The target is a putative pterin-4-alpha-carbinolamine dehydratase from bacteria. The site is a largely hydrophobic helical face with charged residues around it, bordered by a strand and nearby loops. A 77-residue minibinder covers it with strands, loops and a helix of its own.

Target sequence: MKAISEKQINERLKEFEGWEYQEGALHTIFEFEDFKEAFSAMTRIAFECENLNHHPEWSNVYNSLEIYLSTHDADGVTEKDFELAAIIDELIG

Starting binder: GKRIRVVVKIGNGYIELILEDGEISSSKFSEDSELPIRVDDDNSIYIEFDLSSMKSFSKEEAKAFTDRVIDFLEKIS

All structures and outcomes here are in silico predictions, reflecting how a model rates the interface, and none is measured.

At the start, the binder's Ile10, Ile15, Leu17 and Phe29 lie along a stretch of target running from Phe35 to Trp58. Binder loop residues gather around the target's Phe47, while the binder's helix forms salt bridges with the target's Lys36 and Glu37. Every edit is to the binder, and each mutant is built on the running best and compared with it.

What does L17K+K55R+S56G do? The modelled interface deteriorates sharply, and no reliable pose emerges. The binder's strand residue Leu17 originally rests on the target's Phe35 and Phe39, whereas loop positions 55 and 56 only graze the target. A charge against two aromatic rings is a plausible cause, though the edits cannot be separated.

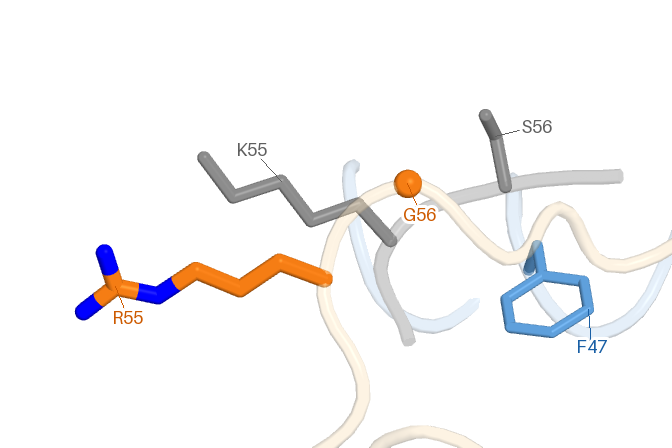
K55R and S56G near the target's Phe47, overlaid on the earlier pose, with old side chains gray, new ones orange and target residues blue. In every panel, a dashed line is a polar contact in that particular model; some don't hold up in repeat predictions, and the text doesn't count them.

How does V8I+S25Y+E31K fare? It ranks far worse, and the model cannot place it with confidence. The binder's Val8 and Ser25, both marginal contacts, become bulkier, and its loop residue Glu31, which hydrogen-bonds to the target's His55, reverses charge. Which change matters is unclear.

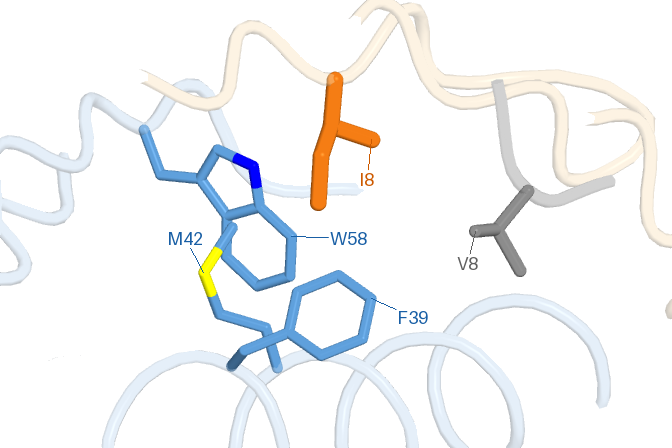
V8I, overlaid on the earlier pose, with the target's Phe39, Met42 and Trp58.

What happens with F57I? The modelled interface improves, making this the running best. In a binder loop, Phe57 lies against the target's Thr43 and Phe47, with a backbone hydrogen bond to Arg44. Isoleucine gives up that bond and the Thr43 contact, keeps Phe47 and packs against Arg44. A smaller hydrophobic group may fit more comfortably here, since the arginine's stem also offers a nonpolar surface.

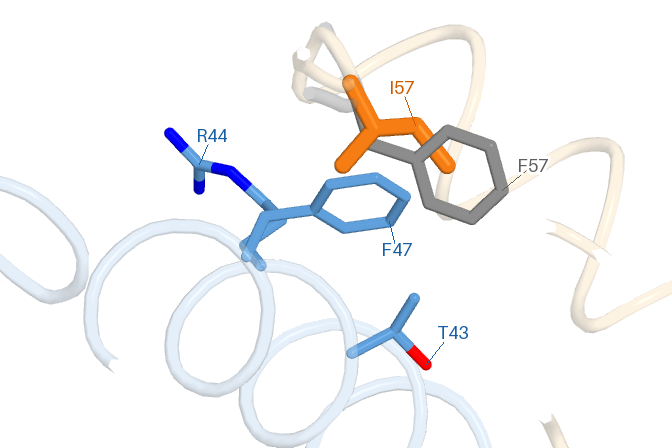
F57I with the target's Thr43, Arg44 and Phe47.

What about G13I+F29P? The pair is predicted to be harmful. The binder's strand residue Phe29 spans the target's Ala46, Cys49, His55, Pro56 and Trp58, while proline makes no lasting contact. The new Ile13 reaches part of that patch, but probably cannot replace the ring. Proline may also disturb the strand.

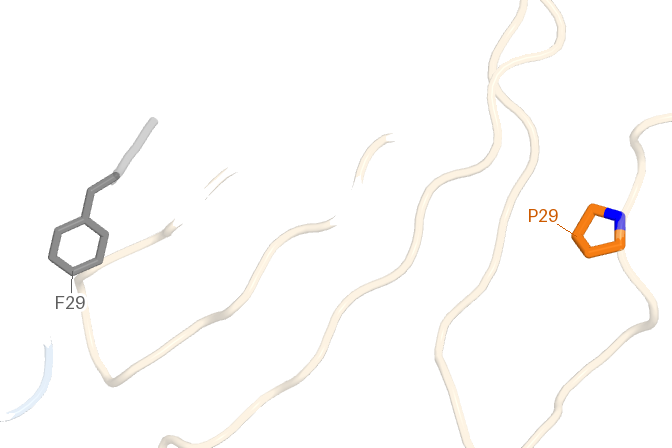
F29P, with the old binder overlaid on the new pose.

Does S27T+T66S change anything? It is predicted to be neutral, so the running best stands. Binder loop position 27 trades contact with the target's Met42 for Phe35 and a hydrogen bond to Asn60. In the binder's helix, Ser66 loses threonine's packing on the target's Lys36 and Phe39, but bonds to the Lys36 backbone and touches Ser40. Gains and losses may cancel.

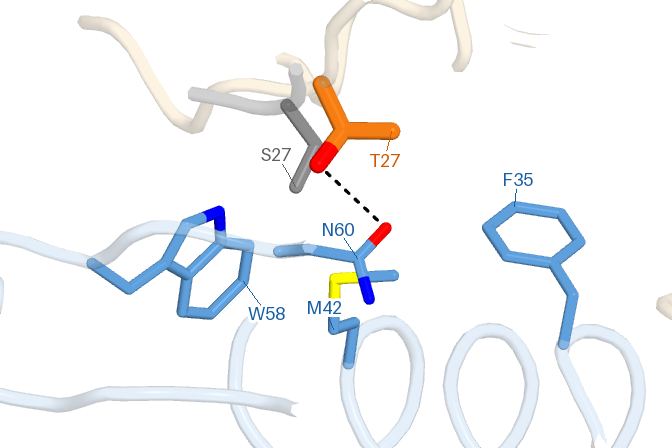
S27T with the target's Phe35, Met42, Trp58 and Asn60.

Where does E31R+F65H+I76N land? It ranks better and becomes the running best, with all three edits carried forward. The binder's Glu31 engages only the target's His55. Arg31 keeps that partner, adds a hydrogen bond to Asn53 and forms a salt bridge with Glu50. In the binder's helix, His65 only brushes the target's Phe39, where phenylalanine packed, and position 76 stays off the interface. Arginine's long reach and multiple hydrogen-bond donors make it the likeliest contributor, but it is not tested alone.

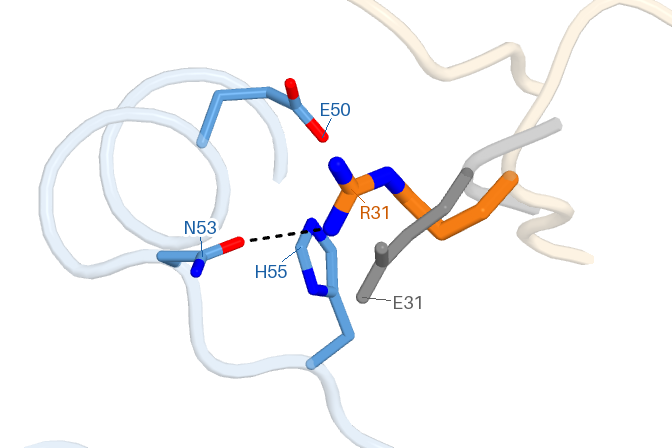
E31R with the target's Glu50, Asn53 and His55.

What comes of S27V? The edit is predicted to be harmless but no gain, and it is set aside. Serine only skims the target here, whereas valine nestles against the target's Phe35, Phe39, Met42 and Asn60. However, the binder's Ile15 loses the target's Trp58, and its Phe29 loses Cys49 and Pro56 while gaining Glu50. These shifts may offset the new packing.

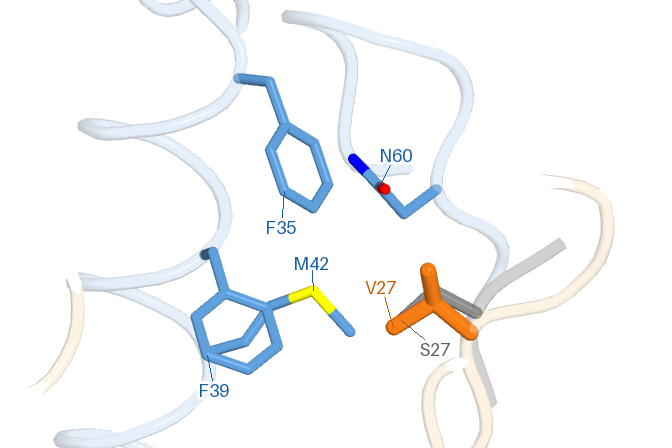
S27V with the target's Phe35, Phe39, Met42 and Asn60.

How does G13I do alone? The modelled interface deteriorates. The binder's strand residue Gly13 hardly meets the target, while isoleucine contacts the target's Ala46, Cys49, Glu50 and His55. The binder's Phe29, in turn, loses its hold on the target's Ala46, Cys49 and Pro56. The two side chains seem to compete for one patch, so glycine may be useful for the room it leaves.

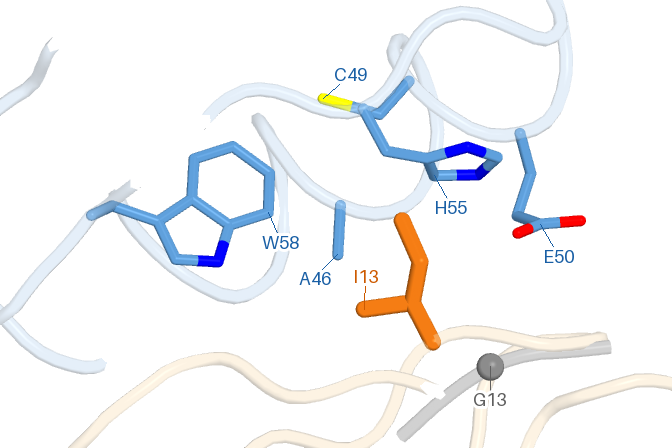
G13I with the target's Ala46, Cys49, Glu50, His55 and Trp58.

What is the effect of I15L+L51S? The mutant ranks far worse. On the binder's strand, Leu15 keeps the target's Phe39, Met42 and Trp58 but loses Ala46. In the loop, Ser51 still touches the target's Phe47, though a small polar group covers an aromatic ring poorly compared with leucine. That could be the cost, but neither edit is isolated.

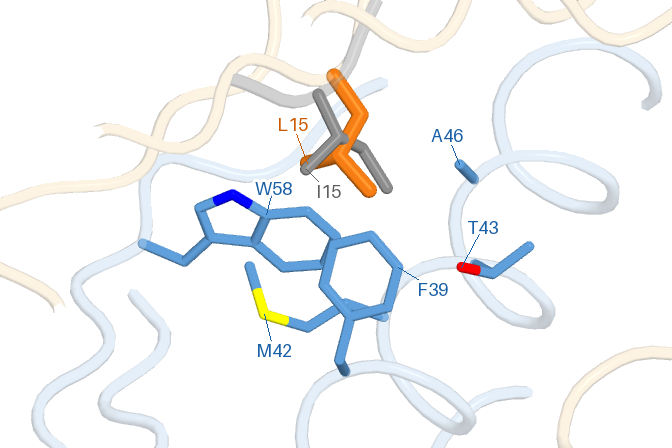
I15L with the target's Phe39, Met42, Thr43, Ala46 and Trp58.

Does I70V matter? The ranking stays about the same, as does the running best. This binder helix position packs against the target's Phe35 and Lys36 with either side chain, so the extra carbon appears dispensable.

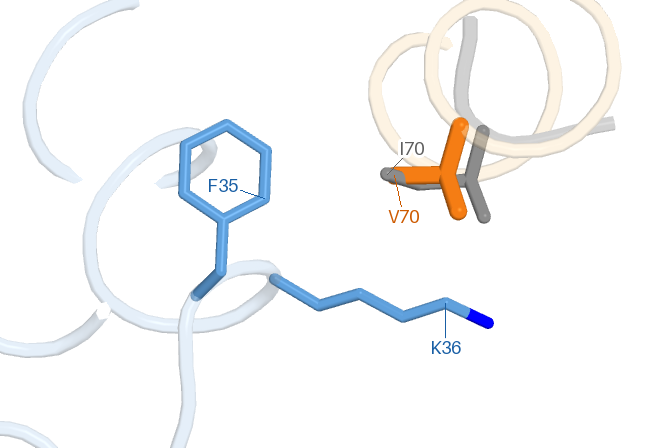
I70V with the target's Phe35 and Lys36.

What does I15P+L17V bring? The pair is predicted to be strongly deleterious, leaving no dependable pose. The binder's Ile15 and Leu17 share a strand and together cover the target's Phe35, Phe39, Met42, Ala46 and Trp58. Proline removes a backbone hydrogen-bond donor and valine has less reach, so both the fold and the packing may suffer.

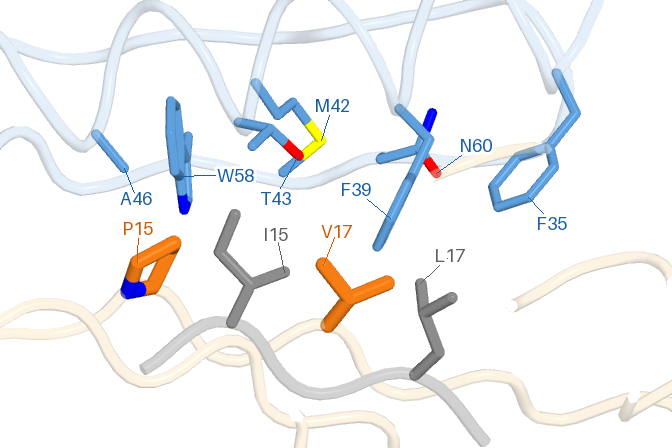
I15P and L17V with the target's Phe35, Phe39, Met42, Thr43, Ala46, Trp58 and Asn60.

How does T66N turn out? The modelled interface deteriorates badly. The binder's Thr66 lies against the target's Lys36 and Phe39. Asparagine keeps Phe39 and hydrogen-bonds to its backbone and to Thr43, but loses Lys36, and the binder's Ile15 slips off the target's Phe39. Since serine is tolerated alongside S27T, the trouble may be fitting a larger polar group into a tight spot, even with new hydrogen bonds.

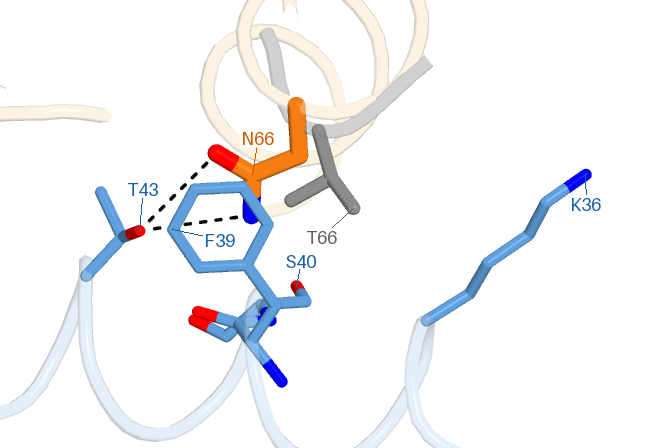
T66N with the target's Lys36, Phe39, Ser40 and Thr43.

And N12S+K63D+I70V? Together they are predicted to be neutral, and none is kept. The binder's Ser12 retains the loop's backbone bond to the target's Glu50 and adds another hydrogen bond. In the binder's helix, Asp63 gives up lysine's salt bridge with the target's Glu37 and bonds to Ser40, while Val70 preserves the old packing. That salt bridge looks replaceable, at least in this combination.

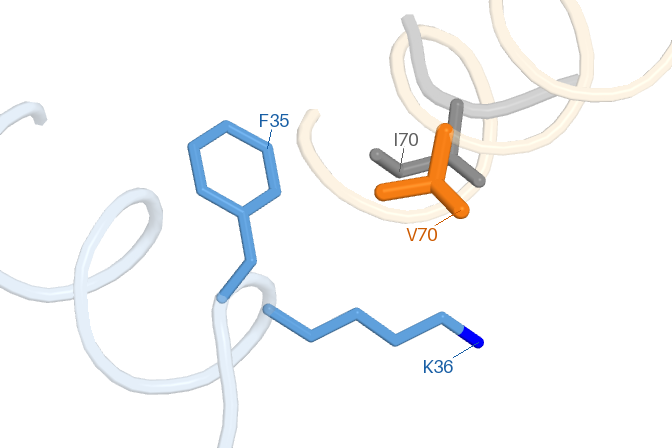
I70V with the target's Phe35 and Lys36.

How does R31N+S56M compare? It ranks worse. The binder's Asn31 still hydrogen-bonds to the target's His55, but loses arginine's links to Glu50 and Asn53. Binder position 56 only grazes the target's Phe47 either way. The shorter, uncharged residue at 31 is the more likely cause.

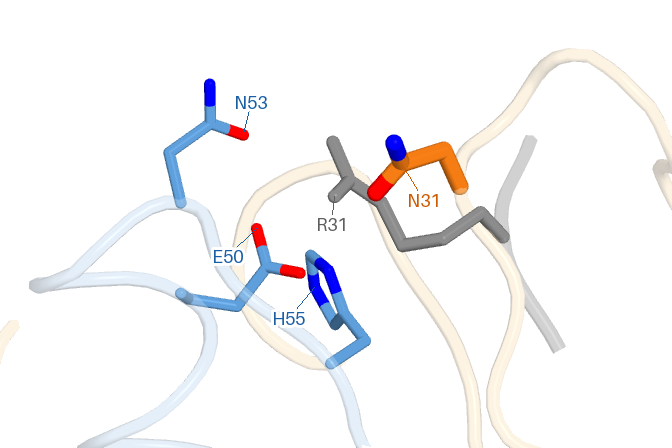
R31N with the target's Glu50, Asn53 and His55.

What follows from L17M+M54I+A62F? The modelled interface deteriorates greatly, with no trustworthy pose. In the running best, the binder's Leu17 meets the target's Phe35 and Phe39, its Met54 meets Phe47, and its Ala62 meets Arg44. All three stay hydrophobic, so shape may be the issue. A ring in place of the helix's small alanine could crowd the interface, though the blame cannot be assigned.

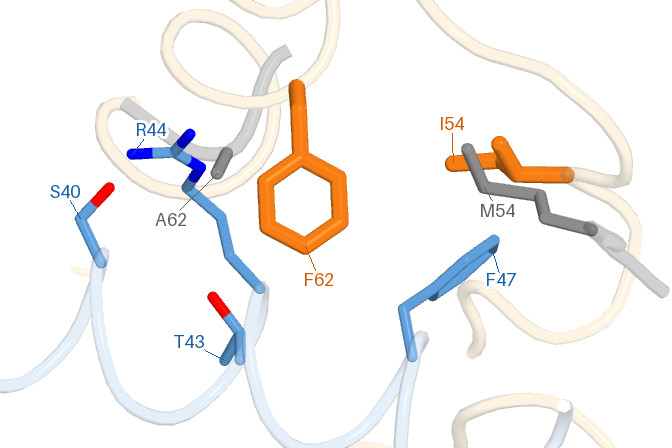
A62F and M54I with the target's Ser40, Thr43, Arg44 and Phe47.

What does I57K do? It is predicted to be very harmful, and the model settles on no clear pose. Lysine puts a positive charge where the binder's isoleucine packs against the target's Arg44 and Phe47. Repulsion and lost hydrophobic packing are both reasonable explanations, given that phenylalanine and isoleucine each sit well enough here to give a pose.

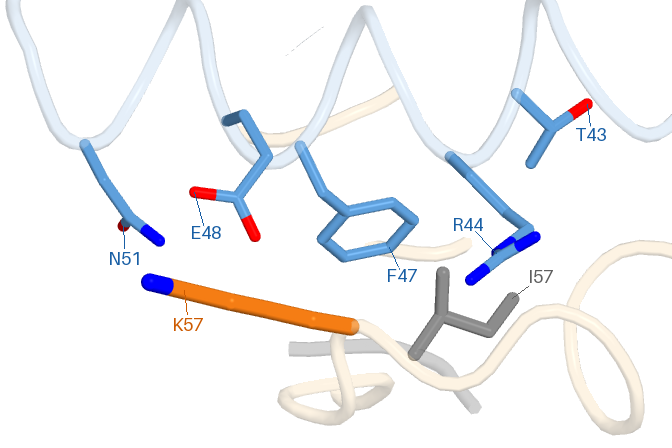
I57K, overlaid on the earlier pose, with the target's Thr43, Arg44, Phe47, Glu48 and Asn51.

How does K55L+H65Y perform? It ranks far worse. Both binder positions make only glancing contact before and after, 55 near the target's Phe47 and Asn51, and 65 near Phe39. Elsewhere, the binder's Ile15 loses the target's Phe39 and its Arg31 loses a hydrogen bond to His55. These modest changes do not readily explain so large a drop.

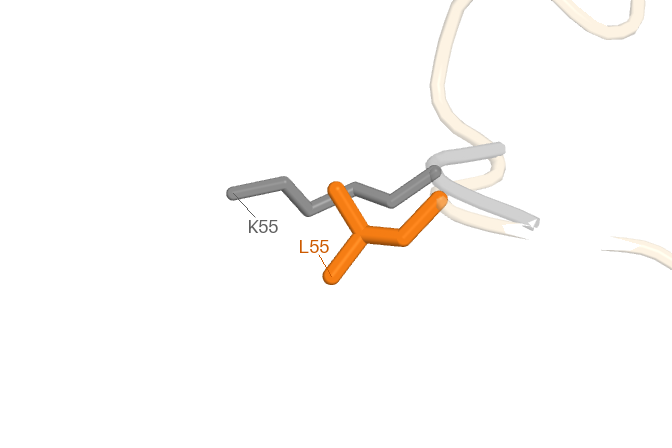
K55L, with no target residue close enough to draw.

What happens with S26T+S58D? The pair is predicted to be highly deleterious, and its placement is uncertain. The two binder loop serines only skirt the target, Ser26 near its Asn60 and Ser58 near its Arg44. The contacts offer no explanation, though altered loop conformations are possible.

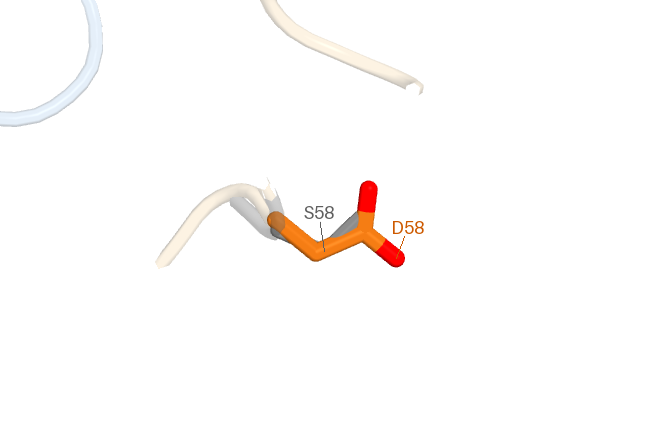
S58D, with no target residue close enough to draw.

What about I15L+S27V? The pair is predicted to be beneficial and becomes the running best. The binder's Leu15 keeps the target's Phe39, Ala46 and Trp58, and exchanges Met42 for Thr43. Its Val27 covers the target's Met42 along with Phe35, Phe39 and Asn60, and makes backbone hydrogen bonds to Trp58 and Asn60. The binder's Ser26 also bonds to the target's Asn60 backbone. Since S27V alone is neutral, leucine seems to contribute, perhaps by sharing the surface better with valine. That also points to L51S as the likelier problem in the earlier I15L mutant.

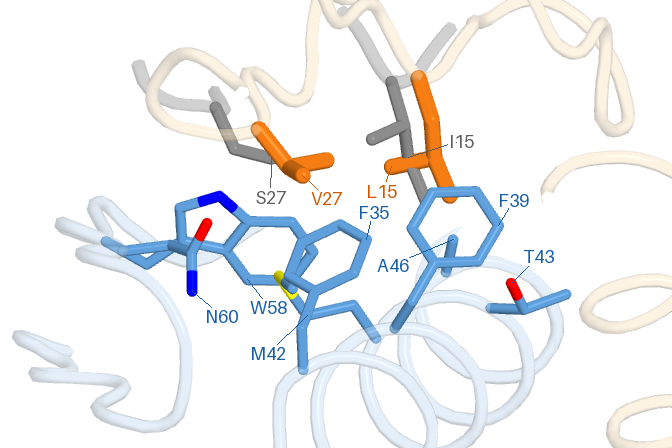
I15L and S27V with the target's Phe35, Phe39, Met42, Thr43, Ala46, Trp58 and Asn60.

This mutant is the overall best. It carries I15L+S27V+E31R+F57I+F65H+I76N, ranks far better than the start and has a confidently predicted interface.

Final binder: GKRIRVVVKIGNGYLELILEDGEISSVKFSRDSELPIRVDDDNSIYIEFDLSSMKSISKEEAKAHTDRVIDFLEKNS

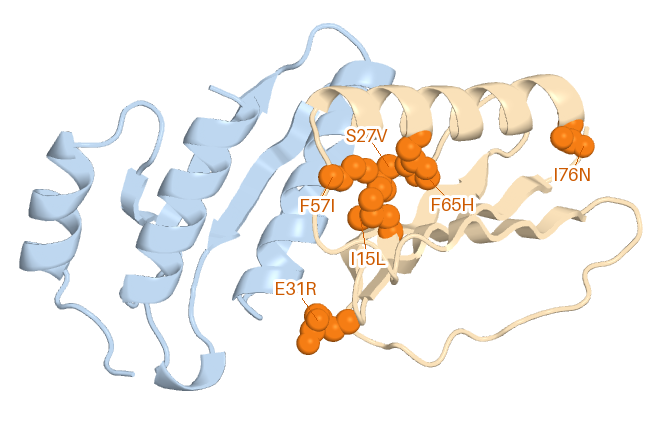
The final complex, with the target pale blue, the binder pale orange and side chains that differ from the start as orange spheres.

For this target, the predictions favor well-fitted hydrophobic coverage with polar contacts at the rim. Leucines at binder positions 15 and 17 and valine at 27 cover the target's patch around Phe35, Phe39, Met42 and Trp58. The binder's Phe29 lies over the target's Ala46 and Cys49, with Gly13 leaving it room. The binder's Ile10, Leu51, Met54 and Ile57 surround the target's Phe47. At the rim, the favored design has arginine at 31, reaching the target's Glu50, Asn53 and His55. Along the binder's helix, it keeps small residues at 62 and 66, an aspartate at 67 paired with the target's Lys36, and isoleucine or valine at 70.

The predictions weigh most directly against bulk at binder position 13, lysine at 57 and asparagine at 66. Combined edits also argue for caution with strand prolines, polar residues at 17 or 51, and changes at seemingly peripheral positions. New contacts appear to be worth having only when they leave the surrounding fit intact.